The surface this nanobody covers is a largely helical patch, edged by loops, where exposed hydrophobic side chains lie among polar and acidic ones. It belongs to a bacterial carrier domain-containing protein.

Target: MNEEYILKRIEEVFQEVLEIKNFNEDLSMEVVPEWDSLKHLQLLVAVEKTFGIEIEFQKSLKMTSVKGMTEIISYYINK

Starting nanobody: QVQLQESGGGLVQPGGSLRLSCTASESTVILVMMGWYRQISGKERELVARINYFGTKIDYSDSVKGRFTITRDNTKNTVYLQMNSLKRGDTAVYYCNAELLLRRGVEDIWGQGTQVTVSS

Here is the predicted structure of the unmutated complex.
């Protein structure tokens, strides 16, 4: 499973949870106003469902950017 | 800003039960994690139990699995620890912990601790 596939699936999750129209890999909680702590939790639930993975809490705290999400998802898929 | 208030500690005989409560002072804040750590005298603080906001992820230390139950009531911003089948080894100061996810990072918030003593 490659990074391009992971990013495409993350984009679908962002559209569903945040309704973001201009998705790109540089998005983060710092720059996306809609991405607050509640939405962060909702994104994590959607990610776990989409990829069929169970993310440890401490790693989930680092999933505050699309790049961070891609790295953590890749870790769990290749585990 | 956010303060944690613990209650429910005390003295109990081995095999007894206690219920700890911890309430956060701010009702409008999303605490992404709440939980309990303990410090046994002469040892480092260790995780006892933690629960995420939705109650879908719960972690217990191996030493308390099956005996302790963590629950959370988000309408009261309160986390509970039901401690059953208490052992002398459970004697410790129990600290409530909560994590607030800010745009720039995670902020950990700690209570002042409540003493649990298991003694015959």
């Amino acid at each position: 499973m490659n990074e391009e596939y992971i990013l495409k699936r993350i984009e679908e999750v962002f559209q569903e949870v945040l309704e973001i129209k201009n998705f790109n890999e540089d998005l983060s909680m710092e720059v996306v106003p809609e991405w607050d702590s509640l939405k962060h939790l909702q994104l994590l639930v959607a990610v776990e469902k989409t990829f069929g993975i169970e993310i440890e809490f401490q790693k989930s705290l680092k999933m505050t950017s699309v790049k961070g999400m891609t790295e953590i998802i890749s870790y769990y898929i290749n585990k | 800003q956010v303060q944690l208030q613990e209650s429910g500690g005390g003295l109990v005989q081995p095999g007894g039960s206690l219920r700890l409560s911890c309430t956060a002072s701010e009702s409008t804040v999303i605490l992404v994690m709440m939980g309990w750590y303990r410090q046994i005298s002469g040892k480092e603080r260790e995780l006892v139990a933690r629960i995420n906001y939705f109650g879908t992820k719960i972690d217990y230390s191996d030493s308390v699995k099956g005996r302790f139950t963590i629950t959370r009531d988000n309408t009261k911003n309160t986390v509970y620890l039901q401690m059953n089948s208490l052992k002398r080894g459970d004697t410790a100061v129990y600290y409530c912990n909560a994590e607030l996810l800010l745009r720039r990072g995670v902020e950990d918030i700690w209570g002042q601790g409540t003493q649990v003593t298991v003694s015959s």

Every structure here is a prediction, and every verdict on binding is computed from those structures rather than measured. Numbering runs sequentially along each chain, not by an antibody scheme.

At the outset, the binder's V32 (CDR1), Y53 and F54 (CDR2) gather around target L41, while its M33 and R50 lie against target F57. Binder K57 forms a salt bridge with target E48. In CDR3, L101 meets target M29 and H40, V106 meets target L61, and R103 hydrogen-bonds to a target loop's backbone. All swaps are in the binder, and each is made on the working design, the best so far, beginning with this one.

Problem: Categorise L101F, R104G and D108E together: predicted to enhance affinity, reduce it or leave it alone?

Solution: Predicted to reduce it. These CDR3 swaps enlarge the leucine against target M29 and H40, remove an arginine that grazes target E30, and lengthen an acid with no lasting contact. The variant cannot be placed reliably, so its new contacts are unknown.

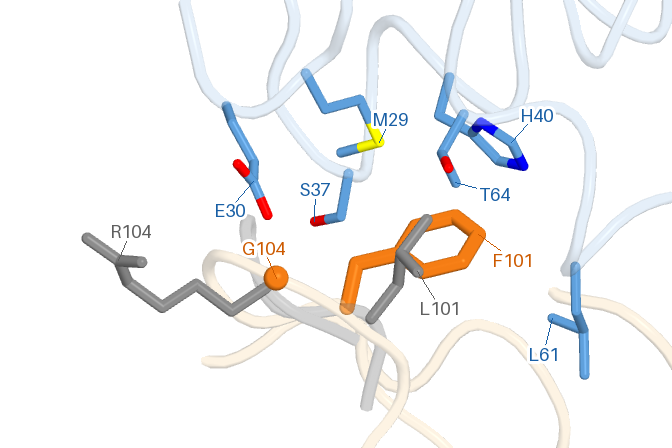
L101F and R104G overlaid on the earlier pose near target M29, E30 and H40, with old side chains gray, new ones orange and target residues blue. The close-ups each come from a single predicted structure, whose polar contacts are dashed; the text counts only contacts that most of the models share.

Problem: Choose one predicted label for V32L, Y53V and R104H: beneficial, detrimental or neutral.

Solution: Detrimental, with no dependable pose. Binder V32 and Y53 both touch target L41, so growing one and shrinking the other may spoil a shared fit. R104H alters only a marginal contact.

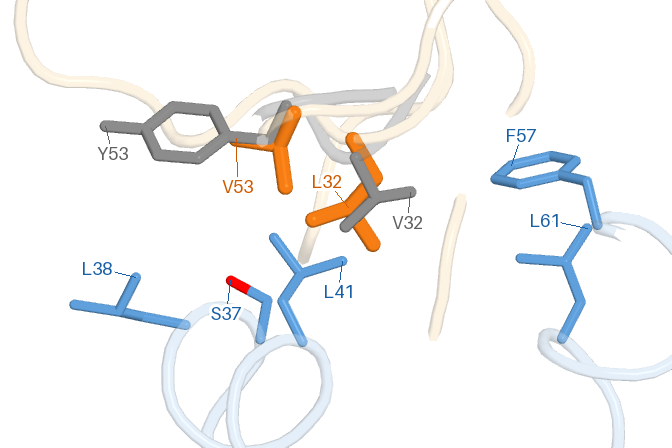
V32L and Y53V overlaid on the earlier pose near target L38 and L41.

Problem: Do T28S, M33Q and L100R make this a weaker binder in the model?

Solution: Yes, weaker, and its placement is uncertain. Of the three original residues, only M33 holds a steady contact, with target F57. A polar amide may be a poorer partner for that ring than methionine.

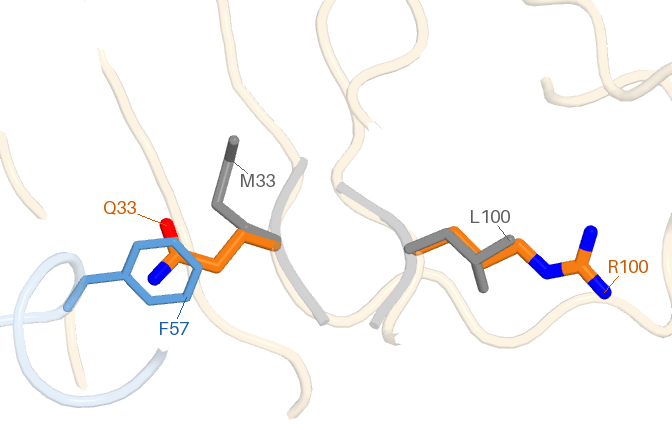
M33Q and L100R overlaid on the earlier pose, with target F57.

Problem: Estimate whether M33V, I51V and V106P improve, impair or maintain predicted binding.

Solution: They likely improve it, and this becomes the working design. Binder V33 keeps the contact with target F57, V51 now brushes that ring, and P106 takes over against target L61. Compact nonpolar side chains suit these partners, and proline may stiffen CDR3, but no swap can be credited alone.

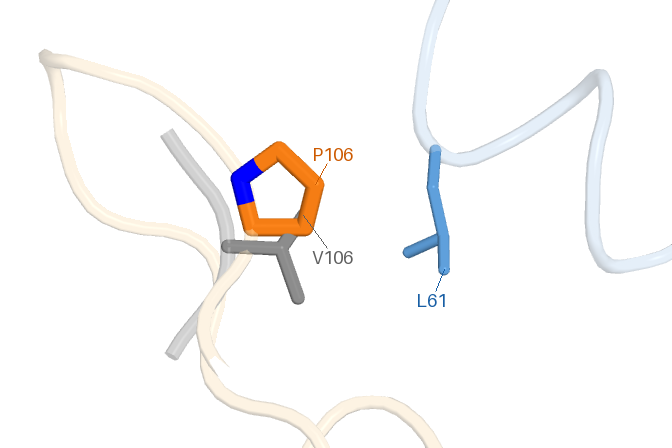
V106P beside target L61.

Problem: Is the T28S, V33Q, P106V variant predicted to bind more strongly?

Solution: No, it appears to bind far more weakly, without a settled pose. Glutamine again replaces a hydrophobic neighbour of target F57, and the proline against target L61 reverts to valine. T28S changes a residue with no regular contact.

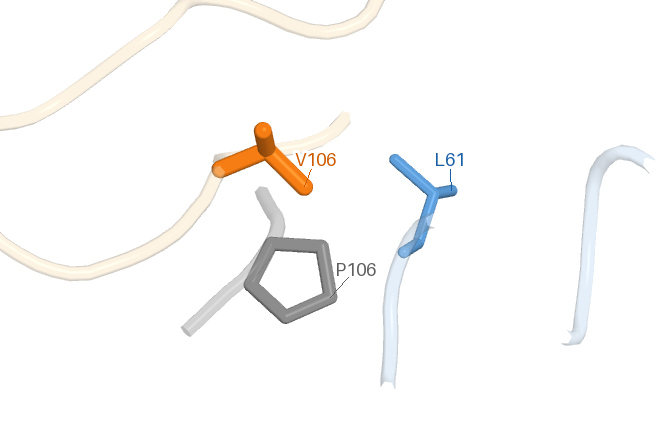
P106V overlaid on the earlier pose beside target L61.

Problem: Categorise the computed effect of N52S, D59Y and R103Y: affinity-enhancing, affinity-reducing or affinity-neutral?

Solution: Strongly affinity-reducing, and no trustworthy pose emerges. In the working design, binder N52 and D59 both touch target F57, while binder R103 hydrogen-bonds to the backbone of target M29, V32, P33 and W35. Tyrosine cannot reproduce that spread of bonds, although reshaping the surroundings of F57 could matter as much.

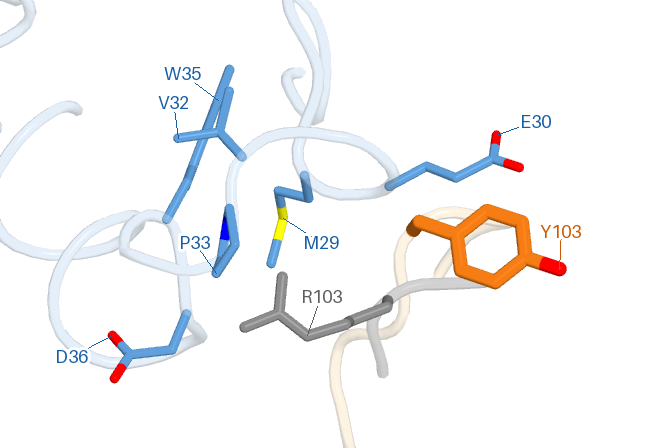
R103Y near target M29, V32, P33 and W35.

Problem: Are F54L, E99Q and R103L predicted to be beneficial, detrimental or neutral?

Solution: Detrimental, leaving the pose in doubt. Binder F54 spans target L41 and V45, and leucine offers less surface. At 103, leucine has no side-chain hydrogen-bond donors. E99Q neutralises a residue that only skims target L61.

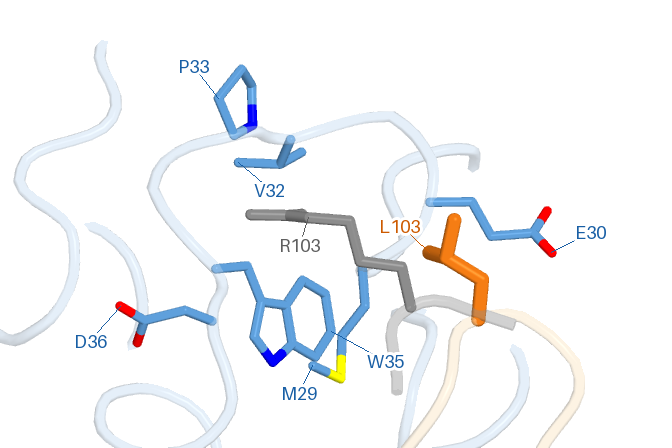
R103L overlaid on the earlier pose near target M29, V32, P33 and W35.

Problem: Do V32P, F54M and R104L weaken predicted binding?

Solution: Yes, greatly, and the complex is not reliably modelled. Two partners of target L41 change at once: proline may distort CDR1, and methionine trades a flat ring for a flexible chain. R104L removes a charge near target E30.

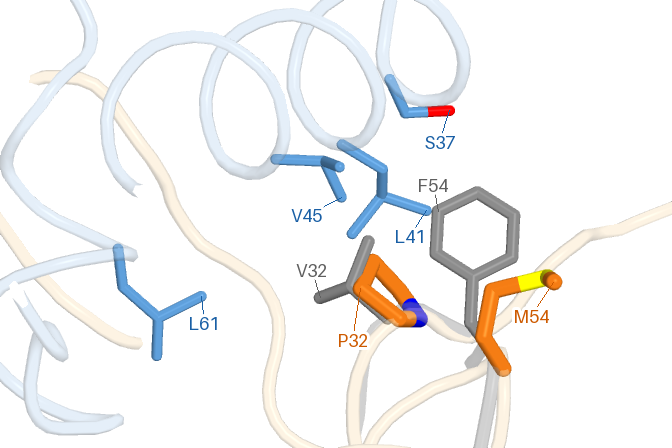
V32P and F54M overlaid on the earlier pose near target L41 and V45.

Problem: Estimate whether T28S, V33D and E107A improve, impair or maintain modelled binding.

Solution: They likely impair it severely, with no credible pose. Binder T28 and E107 make no consistent contacts, so suspicion falls on V33D. It would put a charge against target F57, and burying a carboxylate is costly.

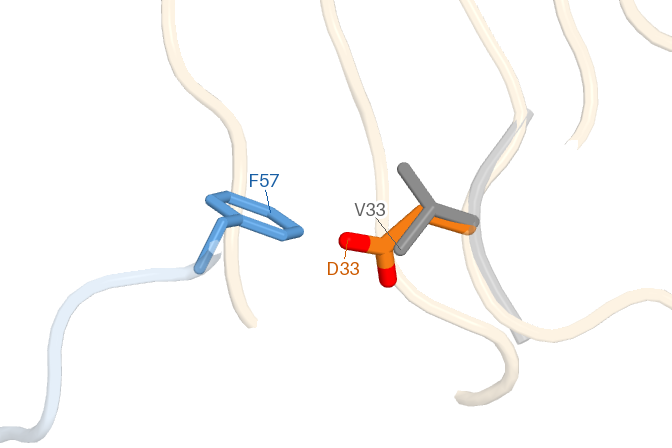
V33D overlaid on the earlier pose beside target F57.

Problem: Is the Y53D, F54I variant predicted to bind more strongly?

Solution: No, it appears far weaker, and its position is unresolved. Both CDR2 rings that cover target L41 disappear, one replaced by an acid. That plausibly leaves this hydrophobic stretch of helix poorly covered.

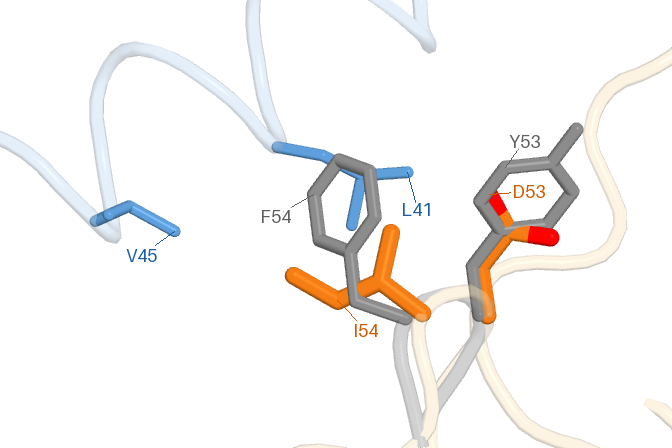
Y53D and F54I overlaid on the earlier pose near target L41 and V45.

Problem: Categorise L100R, L101F and R104G by predicted affinity: enhancing, reducing or neutral?

Solution: Strongly enhancing, and all three enter the working design. Binder F101 keeps leucine's contacts with target M29, H40 and T64, reaches target L61, and makes a backbone hydrogen bond to target S37. Binder R100 grazes S37, and G104 stays in faint contact with target E30. In CDR1, I30 and V32 gain S37 while V33 gains L61, suggesting that the larger ring helps the loops seat together.

The gain comes even though binder R103 loses its bonds to the backbone of target M29, V32 and P33. All three swaps also appear in earlier losing designs, so their value seems to depend on the residues around them.

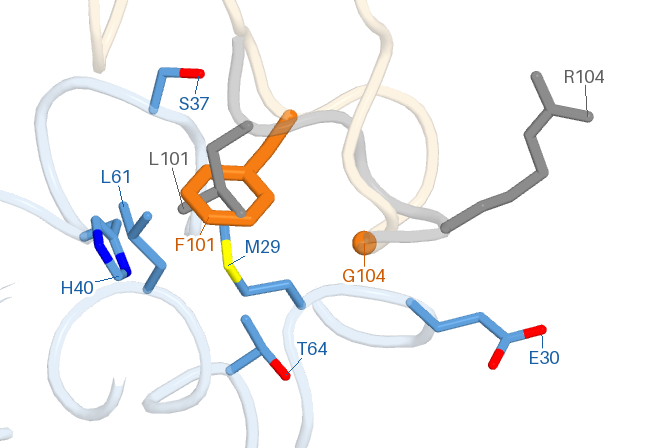
L101F and R104G near target M29, E30, S37, H40, L61 and T64.

Problem: Choose one predicted label for V51I, D59E and F101L: beneficial, detrimental or neutral.

Solution: Detrimental. Binder I51 and E59 meet target F57 much as their predecessors do. L101 keeps the backbone hydrogen bond but misses target L61, and CDR1 loses contacts with target S37, L38 and L61. This supports a role for the phenylalanine's bulk, without isolating it.

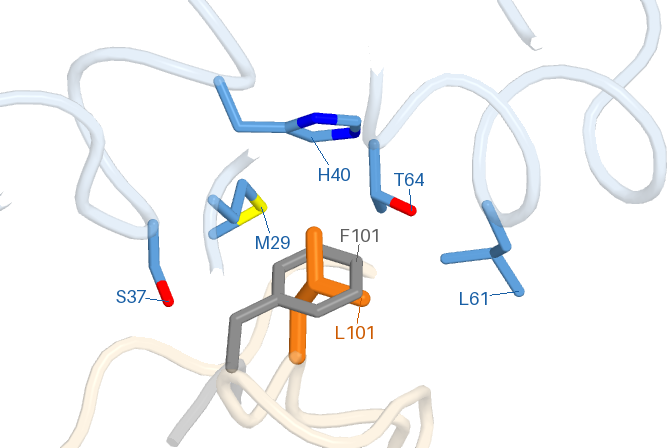
F101L among target M29, S37, H40, L61 and T64.

Problem: Do Y53P, F54M and R103K make the modelled binder weaker?

Solution: Yes, much weaker, with no convincing pose. Binder R103 now only brushes target M29 and E30, and lysine keeps its charge. The likelier cause is losing both rings over target L41, perhaps with proline bending CDR2.

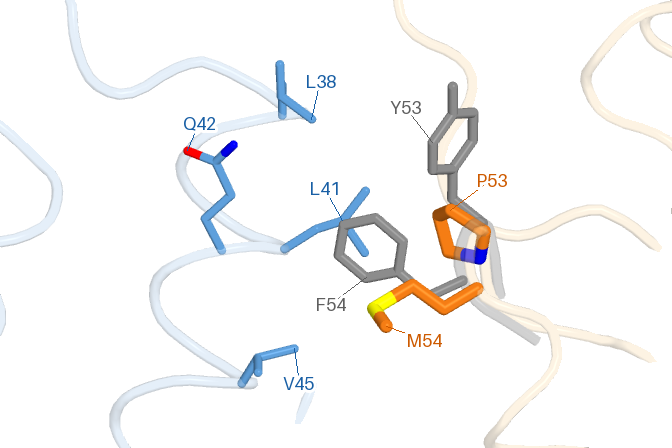
Y53P and F54M overlaid on the earlier pose near target L41 and V45.

Problem: Estimate whether K57P and D59R improve, impair or maintain computed binding.

Solution: They likely impair it badly, and the binder finds no firm placement. Binder K57 pairs with target E48, hydrogen-bonds to the backbone of target I55 and lies along target F57. Proline can supply neither the charge nor the donor. D59R also puts a longer, oppositely charged side chain beside that ring.

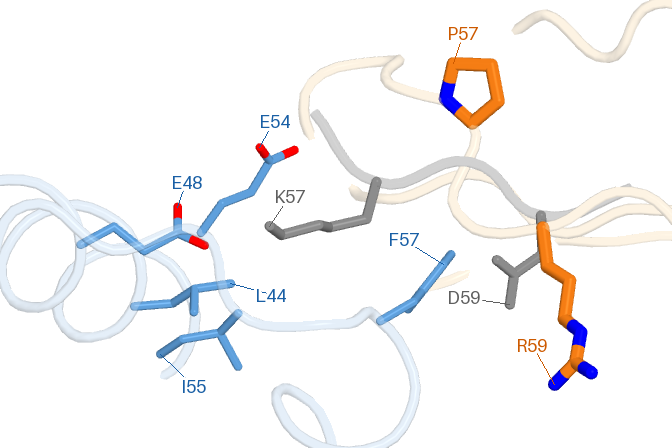
K57P and D59R overlaid on the earlier pose near target E48, I55 and F57.

Problem: Is the V51Y, Y53W, D59E variant predicted to bind more strongly?

Solution: No, it appears far weaker and cannot be positioned with confidence. All three side chains grow, at binder 51 and 59 by target F57 and at 53 by target L41. Crowding is a reasonable guess, and keeping an aromatic at 53 is not enough here.

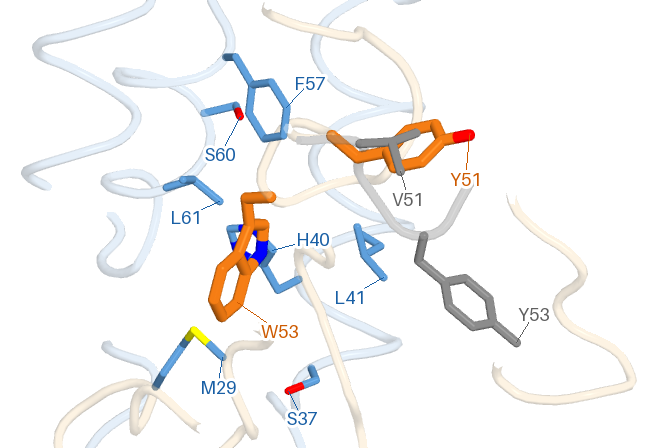
V51Y and Y53W overlaid on the earlier pose near target L41 and F57.

Problem: Categorise I30Y, N52D and F101N: predicted to enhance affinity, reduce it or leave it alone?

Solution: Predicted to reduce it sharply, with no reliable pose. Small, polar asparagine is unlikely to fill the space binder F101 occupies among target M29, H40, L61 and T64. The other swaps add bulk against target S37 and L38 and a charge beside target F57.

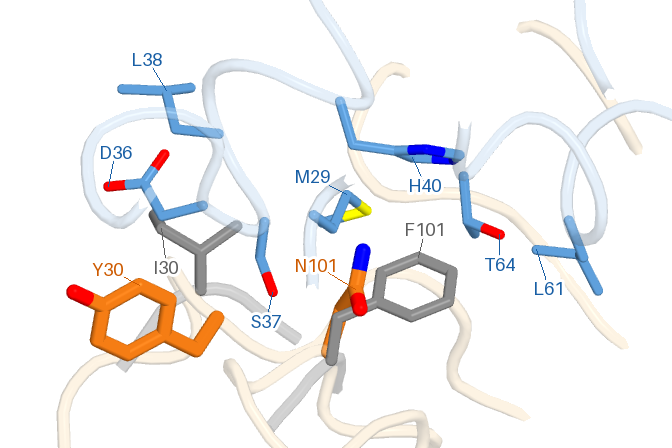
I30Y and F101N overlaid on the earlier pose near target M29, S37, L38 and H40.

Problem: Are G105S and D108E predicted to be beneficial, detrimental or neutral?

Solution: Beneficial, and both join the working design. Binder S105 gains a light touch on target E30, while E108, like the aspartate before it, has no lasting contact. These contacts do little to explain the gain; an effect on the shape of CDR3 is possible.

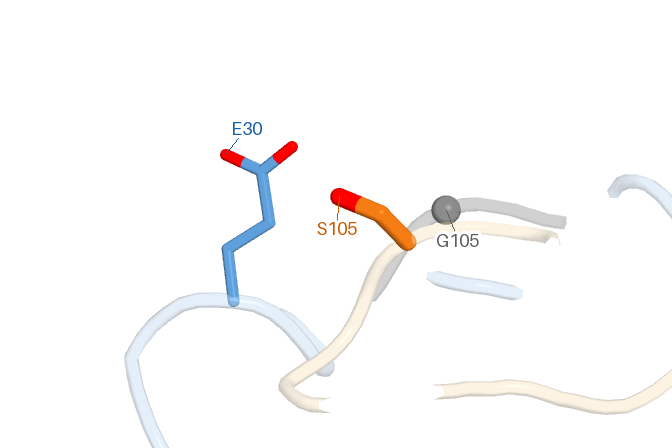
G105S beside target E30.

Problem: Do I30L, V51H and N52K weaken binding in the prediction?

Solution: Yes, by a wide margin, and the pose is uncertain. I30L shifts the branching of a side chain against target S37 and L38. The other two bring larger polar groups near target F57, where room may be limited.

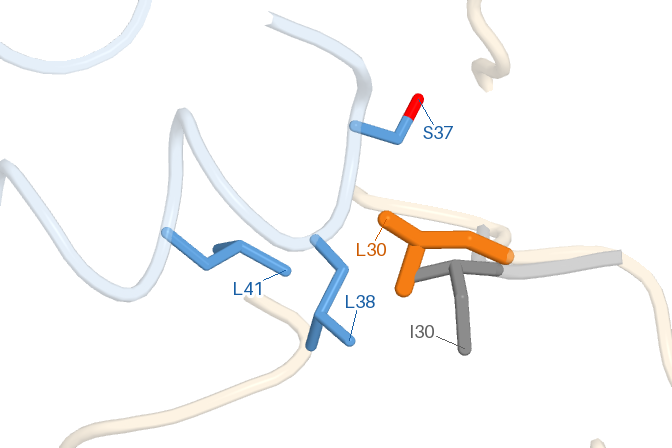
I30L overlaid on the earlier pose near target S37 and L38.

The best design overall carries M33V, I51V, L100R, L101F, R104G, G105S, V106P and D108E. It is predicted to bind far better than the starting nanobody, with a confidently modelled interface.

Final nanobody: QVQLQESGGGLVQPGGSLRLSCTASESTVILVVMGWYRQISGKERELVARVNYFGTKIDYSDSVKGRFTITRDNTKNTVYLQMNSLKRGDTAVYYCNAERFLRGSPEEIWGQGTQVTVSS

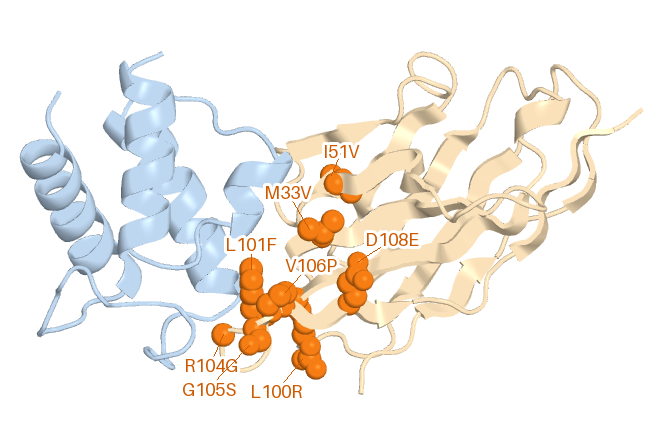
The whole final complex, with the target pale blue, the binder pale orange and side chains that differ from the start as orange spheres.

What does this target want from a binder? Since the swaps come in groups, the preferences are inferences, but the predictions favor close hydrophobic cover in three places. Target S37, L38, L41 and V45 take branched aliphatic side chains at binder 30 and 32 and the rings of Y53 and F54. Target F57 and L61 take a compact nonpolar residue at binder 33, with R50, N52 and D59 also surrounding F57. Target M29, H40 and T64 take phenylalanine at binder 101, at least alongside R100, G104 and P106.

The predictions also favor keeping the polar links: binder K57 to target E48 and the I55 backbone, binder R50 to target Q58, and the backbone bond between binder 101 and target S37. They disfavor designs that put polar or charged residues at binder 33, strip the rings from 53 and 54, crowd 51, 52 or 59, shrink 101, or introduce proline at 32, 53 or 57.